The binder covers a mostly helical face of a DUF2249 domain-containing protein from Oxalobacteraceae, where hydrophobic side chains lie among acidic and basic ones, with a few loop residues at the edges. The binder is a nanobody (VHH), numbered sequentially along its chain rather than by an antibody scheme. All structures and binding changes here come from a computational model's assessment of predicted interfaces, and none is measured.

Target sequence: MRTSTPADDPLQWPATLLDVGGLEAPEPMVRILEALDTLPERGSLRVLIDREPHPLYRVLERYEFRHRTCPTGDGRYELLIWQVPLSSAA

Starting nanobody: QVQLQESGGGLVQPGGSLRLSCAASGRLSSSSVSSWFRQAPGKEREFVAVALSRRGITFYADSVQGRFTVSRDDAKNTVYLQMNSLKPEDTAVYYCAIEQKDEGGEPKTYWGQGTQVTVSA

Predicted complex (target, then binder):
């Protein structure tokens, strides 16, 4: 019998890809937030960005998004962003 | 096609409050992006705040965080900027901007003409 735990792994959810490299402030932030505004249930957002977006992290916490930021090999950053369902607290 | 008109600017003492309105004459999409920018004399236009319509996400420039609140009243087709604890450095022309897709699906940004806010002792 298979449990639902692997299907609830955000790393395995479908990811929308968003590249905001080369954009001037505040455009990268606005594009990310716009994508989060329409993020589907059990969907994730994968972002490529030129600098680590520290101001974004406060917004993510406020609206209950989680994230994973990794530097890329070319000096940029890759973010994976997803949202924890409210019922998962149980 | 959307036309925007800002209002509510004026002269106010430091520590005072103002509420700016941005009335839209056309239909606003339920997925539109509503933003406020400002431009002080001799400076480049700077971002102030943004509101996303579907989830109600808001984001603010550091200089106004905790003092300004952006909101939207869909029934009145109006975007607001509540400005509290105003400082002389908030003096600027404030512009409303709304981005949404037109009927052809193309993203389009509409700008208002601006409203002057002056914070002076």
């Amino acid at each position: 019998m298979r449990t639902s735990t692997p299907a609830d792994d955000p790393l395995q959810w479908p990811a929308t890809l968003l590249d905001v490299g080369g954009l001037e402030a505040p455009e990268p932030m606005v594009r990310i937030l716009e994508a989060l505004d329409t993020l589907p249930e059990r969907g994730s957002l994968r972002v490529l960005i030129d600098r680590e977006p520290h101001p974004l992290y406060r917004v993510l916490e406020r609206y209950e998004f989680r994230h994973r930021t990794c530097p890329t090999g070319d000096g940029r950053y890759e973010l994976l962003i997803w949202q924890v369902p409210l019922s998962s607290a149980a | 096609q959307v036309q925007l008109q800002e209002s509510g600017g004026g002269l106010v003492q430091p520590g005072g409050s103002l509420r700016l309105s941005c009335a839209a004459s056309g239909r606003l999409s339920s997925s539109s992006v509503s933003s406020w920018f400002r431009q002080a004399p001799g400076k480049e236009r700077e971002f102030v705040a943004v509101a996303l319509s579907r989830r109600g996400i808001t984001f603010y420039a550091d200089s106004v965080q905790g003092r300004f609140t952006v909101s939207r009243d869909d029934a009145k087709n109006t975007v607001y900027l509540q400005m509290n604890s105003l400082k002389p450095e908030d003096t600027a022309v404030y512009y409303c901007a709304i981005e949404q897709k037109d009927e052809g699906g193309e993203p389009k940004t509409y700008w208002g003409q601006g409203t002057q806010v002056t914070v002076s002792a």

Each design mutates the incumbent, meaning the best design so far, and is compared with it.

## Design 1: position 59

F to L at position 59, in CDR2, is predicted to bind far worse than the starting nanobody. The binder's F59 rests against the target's M29, L33, P55 and V59. With leucine the model cannot place the binder reliably, so there are no new contacts to compare. A smaller, branched side chain probably cannot cover this hydrophobic patch as the ring does. F59 stays.

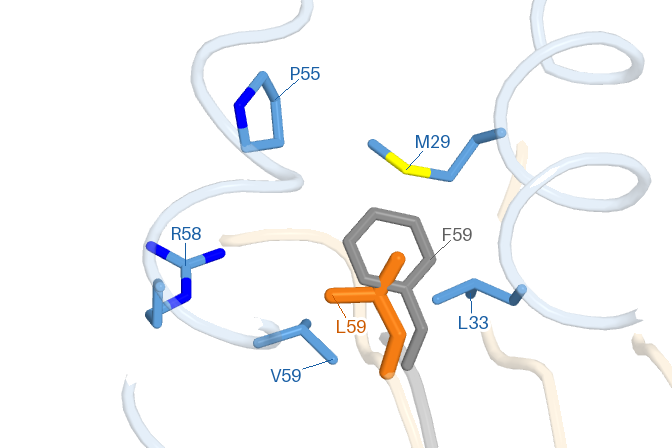
F to L at position 59 beside the target's M29, L33, P55, R58 and V59, with the old side chain gray, the new one orange and target residues blue. The close-ups each come from a single predicted structure, whose polar contacts are dashed; a bond that most other predictions lack is treated as absent in the text.

## Design 2: position 56

Compared with the incumbent, the binder carrying G to Q at position 56 shows a large loss of predicted affinity. This CDR2 glycine makes a backbone hydrogen bond to the target's Y63, and the glutamine variant yields no dependable model of the complex. Glutamine could in principle make the same backbone bond, so the contacts leave the loss unexplained. The mutation is dropped.

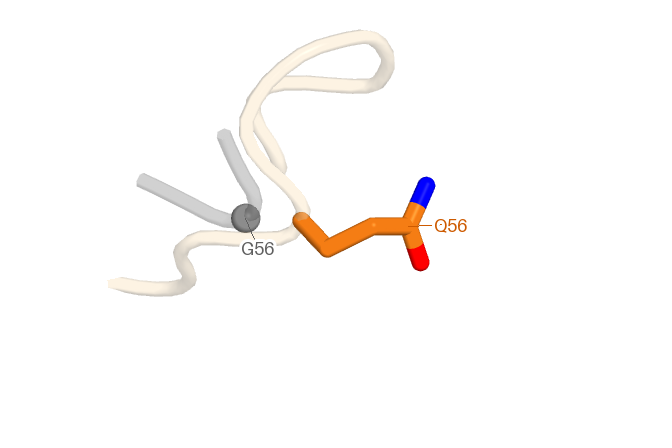
G to Q at position 56, with no target residue near enough to draw.

## Design 3: positions 53 and 54

S to V at position 53 with R to K at position 54: a much worse binder in the prediction. Locally, these CDR2 mutations change little. Residue 53 still grazes the target's D37, and K54 keeps the backbone hydrogen bond to D37 and the contacts with D37 and T38.

The binder as a whole moves, however. It picks up contacts with the target's V30 and E27, but its L52 leaves E34, its F59 leaves P55, and its T58 loses a hydrogen bond to Y63. Either mutation could be responsible, and neither is kept.

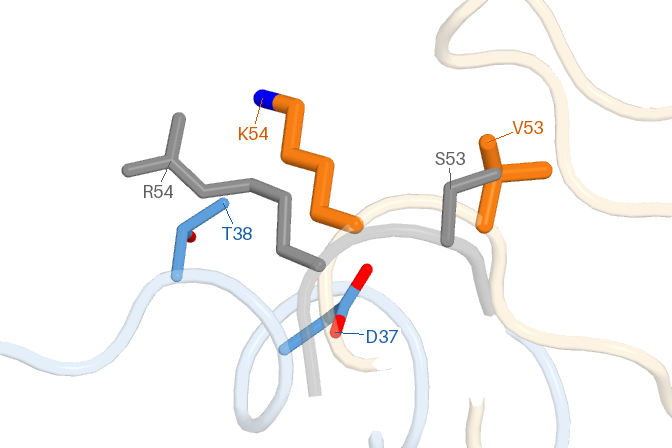
S to V at position 53 and R to K at position 54, near the target's D37 and T38.

## Design 4: positions 53 and 99

The variant with S to A at position 53 and E to R at position 99 is predicted to bind more tightly than the incumbent. Alanine, like serine, only brushes the target's D37. In CDR3, the binder's E99 forms a salt bridge with the target's R31 but lies close to the like charges of E27 and E34. R99 instead pairs with E34 and lies against R31, despite their shared positive charge.

A cation plausibly suits this mostly acidic spot better, though the two mutations are not tested separately. Both enter the new incumbent.

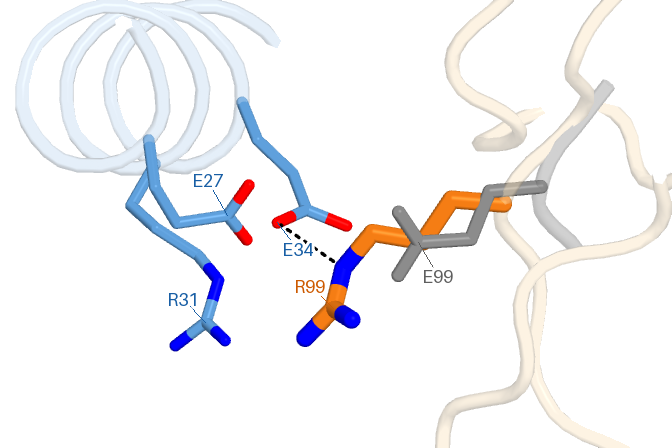
E to R at position 99, with the target's E27, R31 and E34.

## Design 5: position 52

For L to R at position 52, in CDR2, the computed result is far worse than the incumbent. Leucine touches the target's L33, E34 and D37, whereas arginine keeps only D37, forming a salt bridge with it. The binder settles differently, with new framework contacts to the target's P26, V30 and R51, while its R54 and R55 lose hydrogen bonds to D37 and the L36 backbone. Arginine may be too long to fit here without displacing the loop. L52 stays.

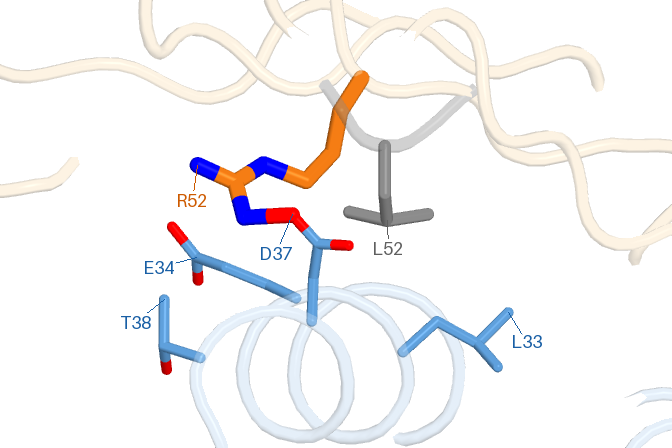
L to R at position 52, with the target's L33, E34, D37 and T38.

## Design 6: position 55

Relative to the incumbent, R to S at position 55 brings a steep drop in predicted affinity. The binder's R55 reaches from CDR2 to hydrogen-bond with the backbone of the target's L36, D37 and L39 and with Q83, and it also touches F65. Serine manages only a hydrogen bond to D37, and the binder slips into another orientation. Serine is probably too short to replace this anchor, and the mutation is discarded.

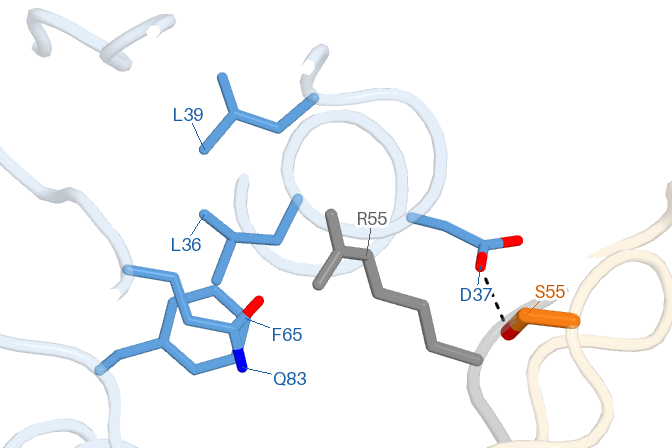
R to S at position 55, with the target's L36, D37, L39, F65 and Q83.

## Design 7: position 107

P to M at position 107: essentially no change in predicted binding. This CDR3 proline has no lasting contact with the target, and methionine only skims the target's E34, while framework residue F37 loses touch with the target's P26. The position seems too peripheral for the longer side chain to add much. The incumbent keeps P107.

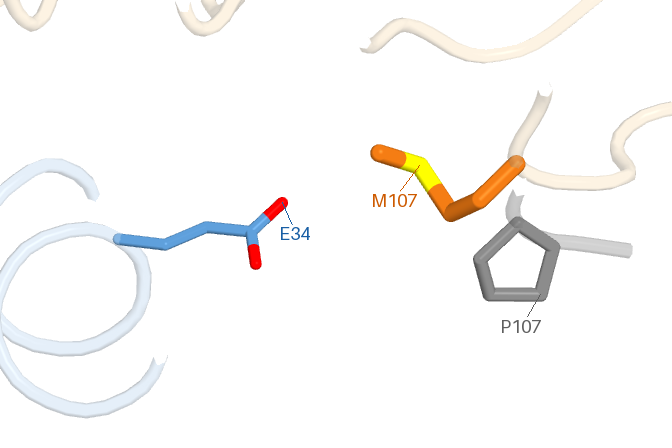
P to M at position 107, near the target's E34.

## Design 8: position 99

The variant with R to Y at position 99 is expected to bind far less tightly than the incumbent. Tyrosine lies against the target's V30, R31 and E34 but cannot form arginine's salt bridge with E34. Despite some gains elsewhere, the binder's F47, L52 and T58 lose contacts with the target's P26, E34 and Y63, respectively. Extra ring contact apparently does not make up for the missing charge, so R99 stays.

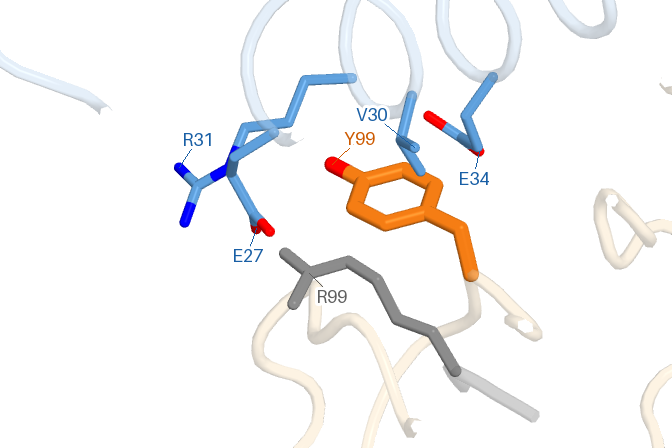
R to Y at position 99, with the target's E27, V30, R31 and E34.

## Design 9: position 109

T to Y at position 109, in CDR3, comes out ahead of the incumbent in predicted binding. Threonine makes no consistent contact with the target. Tyrosine both leans on the target's E27 and hydrogen-bonds to it, and the binder's R99 gains closer contact with E34. A long side chain with a hydroxyl at its tip seems well suited to reaching this carboxylate. Y109 is carried forward.

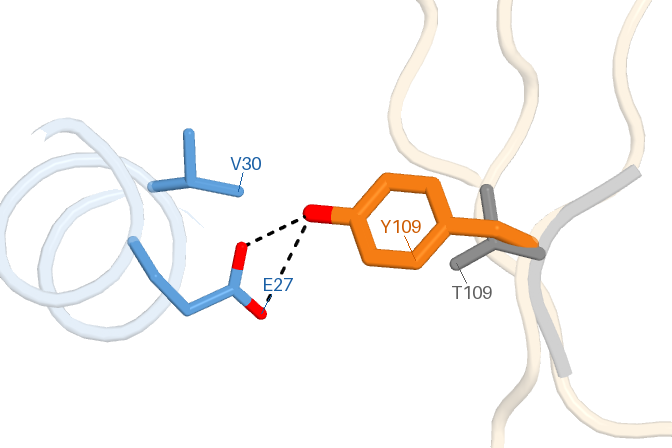
T to Y at position 109, with the target's E27 and V30.

## Design 10: position 56

Against the incumbent, the binder carrying G to R at position 56 shows about the same predicted affinity. The backbone hydrogen bond to the target's Y63 survives, and the new side chain adds no contact. Glycine is therefore not essential, at least in this incumbent, and size alone is unlikely to explain the glutamine result in design 2. G56 is retained.

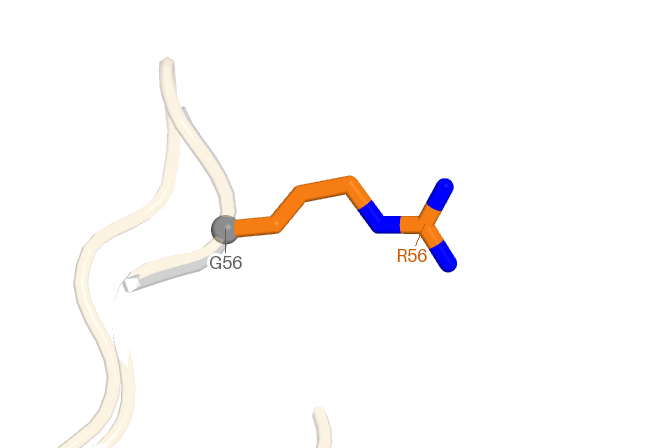
G to R at position 56, with no target residue close enough to show.

## Design 11: position 99

R to N at position 99: a far weaker binder by prediction. Asparagine offers a hydrogen bond to the target's E34 in place of the salt bridge and no longer touches R31. The binder's Y109 also loses its hold on the target's E27, and its F37 leaves P26. This suggests that the long, charged arginine supports neighbouring contacts as well as its own. R99 remains.

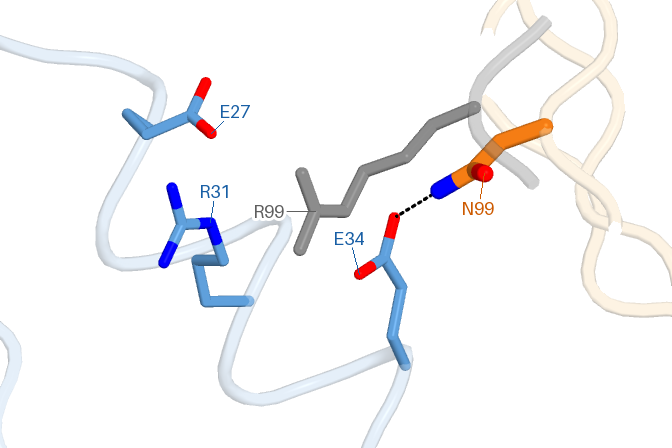
R to N at position 99, with the target's E27, R31 and E34.

## Design 12: positions 52 and 109

The variant combining L to P at position 52 with Y to F at position 109 is predicted to bind much less tightly than the incumbent. Proline keeps contact with the target's D37 but gives up L33 and E34. Phenylalanine touches the target's E27 and V30 but has no hydroxyl to bond with E27.

The binder is displaced much as in design 5, and its R55 again loses the hydrogen bond to the target's L36 backbone. That resemblance hints at position 52, but the two effects cannot be separated. Both mutations are dropped.

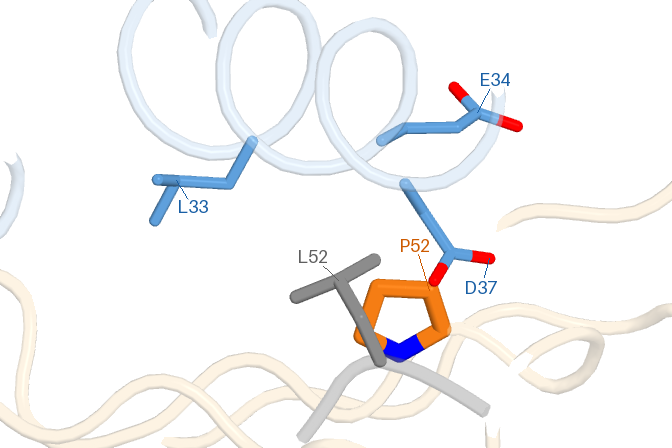
L to P at position 52, with the target's L33, E34 and D37.

## Design 13: position 55

R to K at position 55 is computed to be roughly equivalent to the incumbent. Lysine keeps the hydrogen bonds to the target's Q83 and to the backbone of L36 and L39, along with its own backbone bond to D37. It loses the F65 contact and the bond to the D37 backbone, at little apparent cost. A long, positively charged hydrogen-bond donor seems to be enough. With no gain, R55 stays.

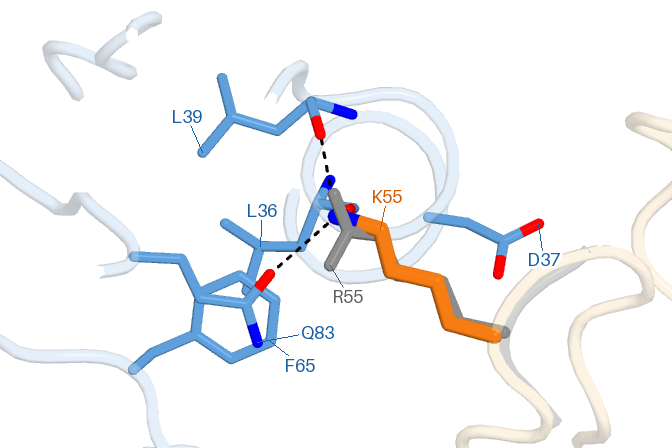
R to K at position 55, with the target's L36, D37, L39, F65 and Q83.

## Design 14: position 52

Compared with the incumbent, the binder carrying L to T at position 52 shows a gain in predicted affinity. Threonine gives up the target's E34 but still touches L33 and D37, and it adds a hydrogen bond to D37. Nearby, the binder's I57 gains contact with the target's L36, while its F59 loses L33.

Threonine has a methyl group and a hydroxyl, a plausible match for a spot between a leucine and an aspartate. Unlike arginine and proline, it preserves the L33 contact. T52 joins the incumbent.

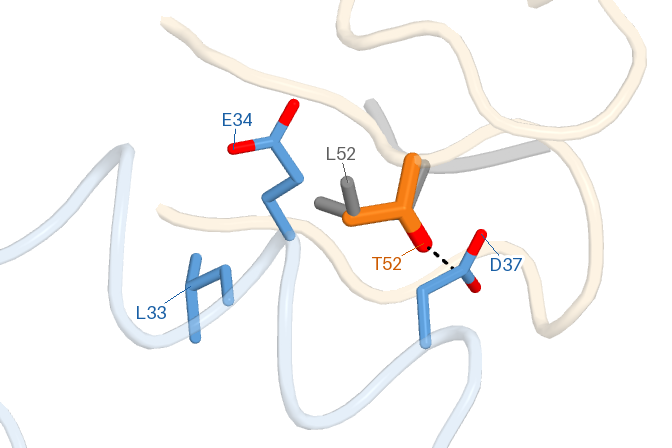
L to T at position 52, with the target's L33, E34 and D37.

## Design 15: position 99

R to F at position 99: a worse binder in the model. In the current incumbent, the binder's R99 forms salt bridges with both E27 and E34 of the target. Phenylalanine sits against V30, R31 and E34 without pairing with either acid, and the binder's Y109 loses its hydrogen bond to E27. As with tyrosine, the lost charge is the likely cause. R99 is kept.

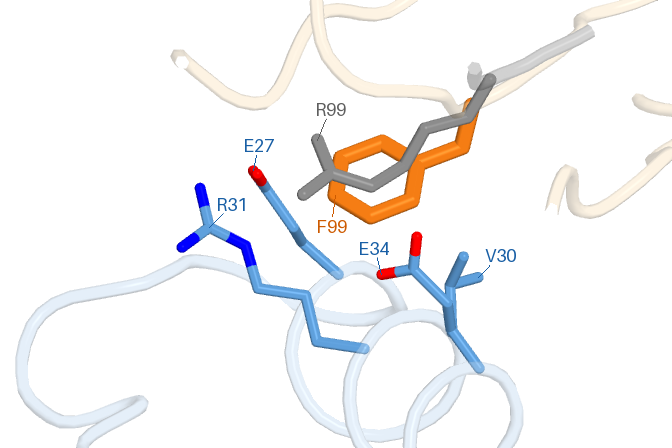
R to F at position 99, with the target's E27, V30, R31 and E34.

## Design 16: positions 55 and 99

The variant with R to I at position 55 and R to H at position 99 is predicted to bind less tightly than the incumbent. Isoleucine keeps its backbone hydrogen bond to the target's D37 and touches D37 and Y63, but its side chain cannot bond to Q83 or the target backbone. Histidine, shorter than arginine and usually neutral, touches and hydrogen-bonds to the target's E34 without either salt bridge. The binder's I57 also loses the target's L36. Either mutation could account for the decline, and neither is adopted.

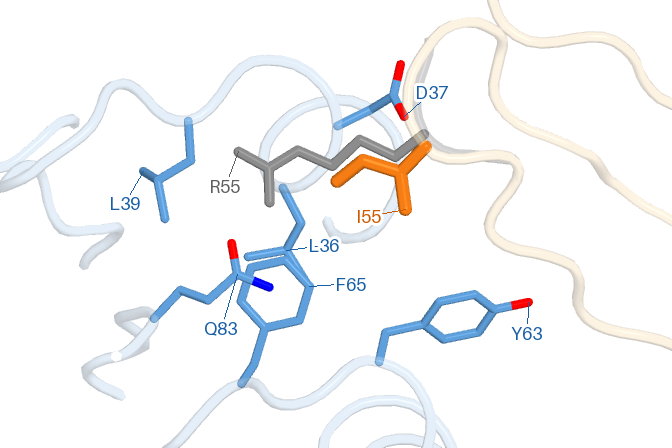
R to I at position 55, with the target's L36, D37, L39, Y63, F65 and Q83.

## The resulting nanobody

Design 14 is the best overall. It carries L to T at position 52, S to A at position 53, E to R at position 99 and T to Y at position 109. It is predicted to bind far better than the starting nanobody, and its interface is modelled with confidence.

Final sequence: QVQLQESGGGLVQPGGSLRLSCAASGRLSSSSVSSWFRQAPGKEREFVAVATARRGITFYADSVQGRFTVSRDDAKNTVYLQMNSLKPEDTAVYYCAIRQKDEGGEPKYYWGQGTQVTVSA

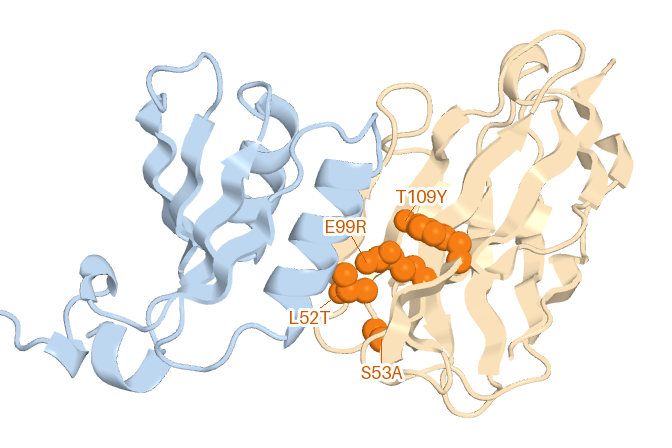
The whole final complex, with the target pale blue, the binder pale orange and the side chains that differ from the start as orange spheres.

## What this target wants

The predictions favor an interface carried largely by CDR2. Binder residues 52 to 55 gather around the target's D37, with a small, partly polar threonine preferred at 52 and a long cation, arginine or lysine, at 55. Phenylalanine at 59 covers the target's M29, P55 and V59. The binder's G56 and T58 hydrogen-bond to the target's Y63, and its I57 rests on L33, L36, Y63 and F65, although positions 57 and 58 are never varied.

In CDR3, the predictions favor arginine at 99 to pair with the target's E27 and E34, and tyrosine at 109 to reach E27. Methionine at 107 and arginine at 56 are tolerated but add nothing.

The model disfavors leucine at 59, glutamine at 56, arginine at 52, serine at 55, and aromatic or short neutral side chains at 99. Proline at 52, phenylalanine at 109, isoleucine at 55, histidine at 99, valine at 53 and lysine at 54 are suspect, but each appears only alongside another mutation. Positive charge is not expected to help everywhere on this surface, and it seems useful only where it fits without disturbing the hydrogen bonds of CDR2.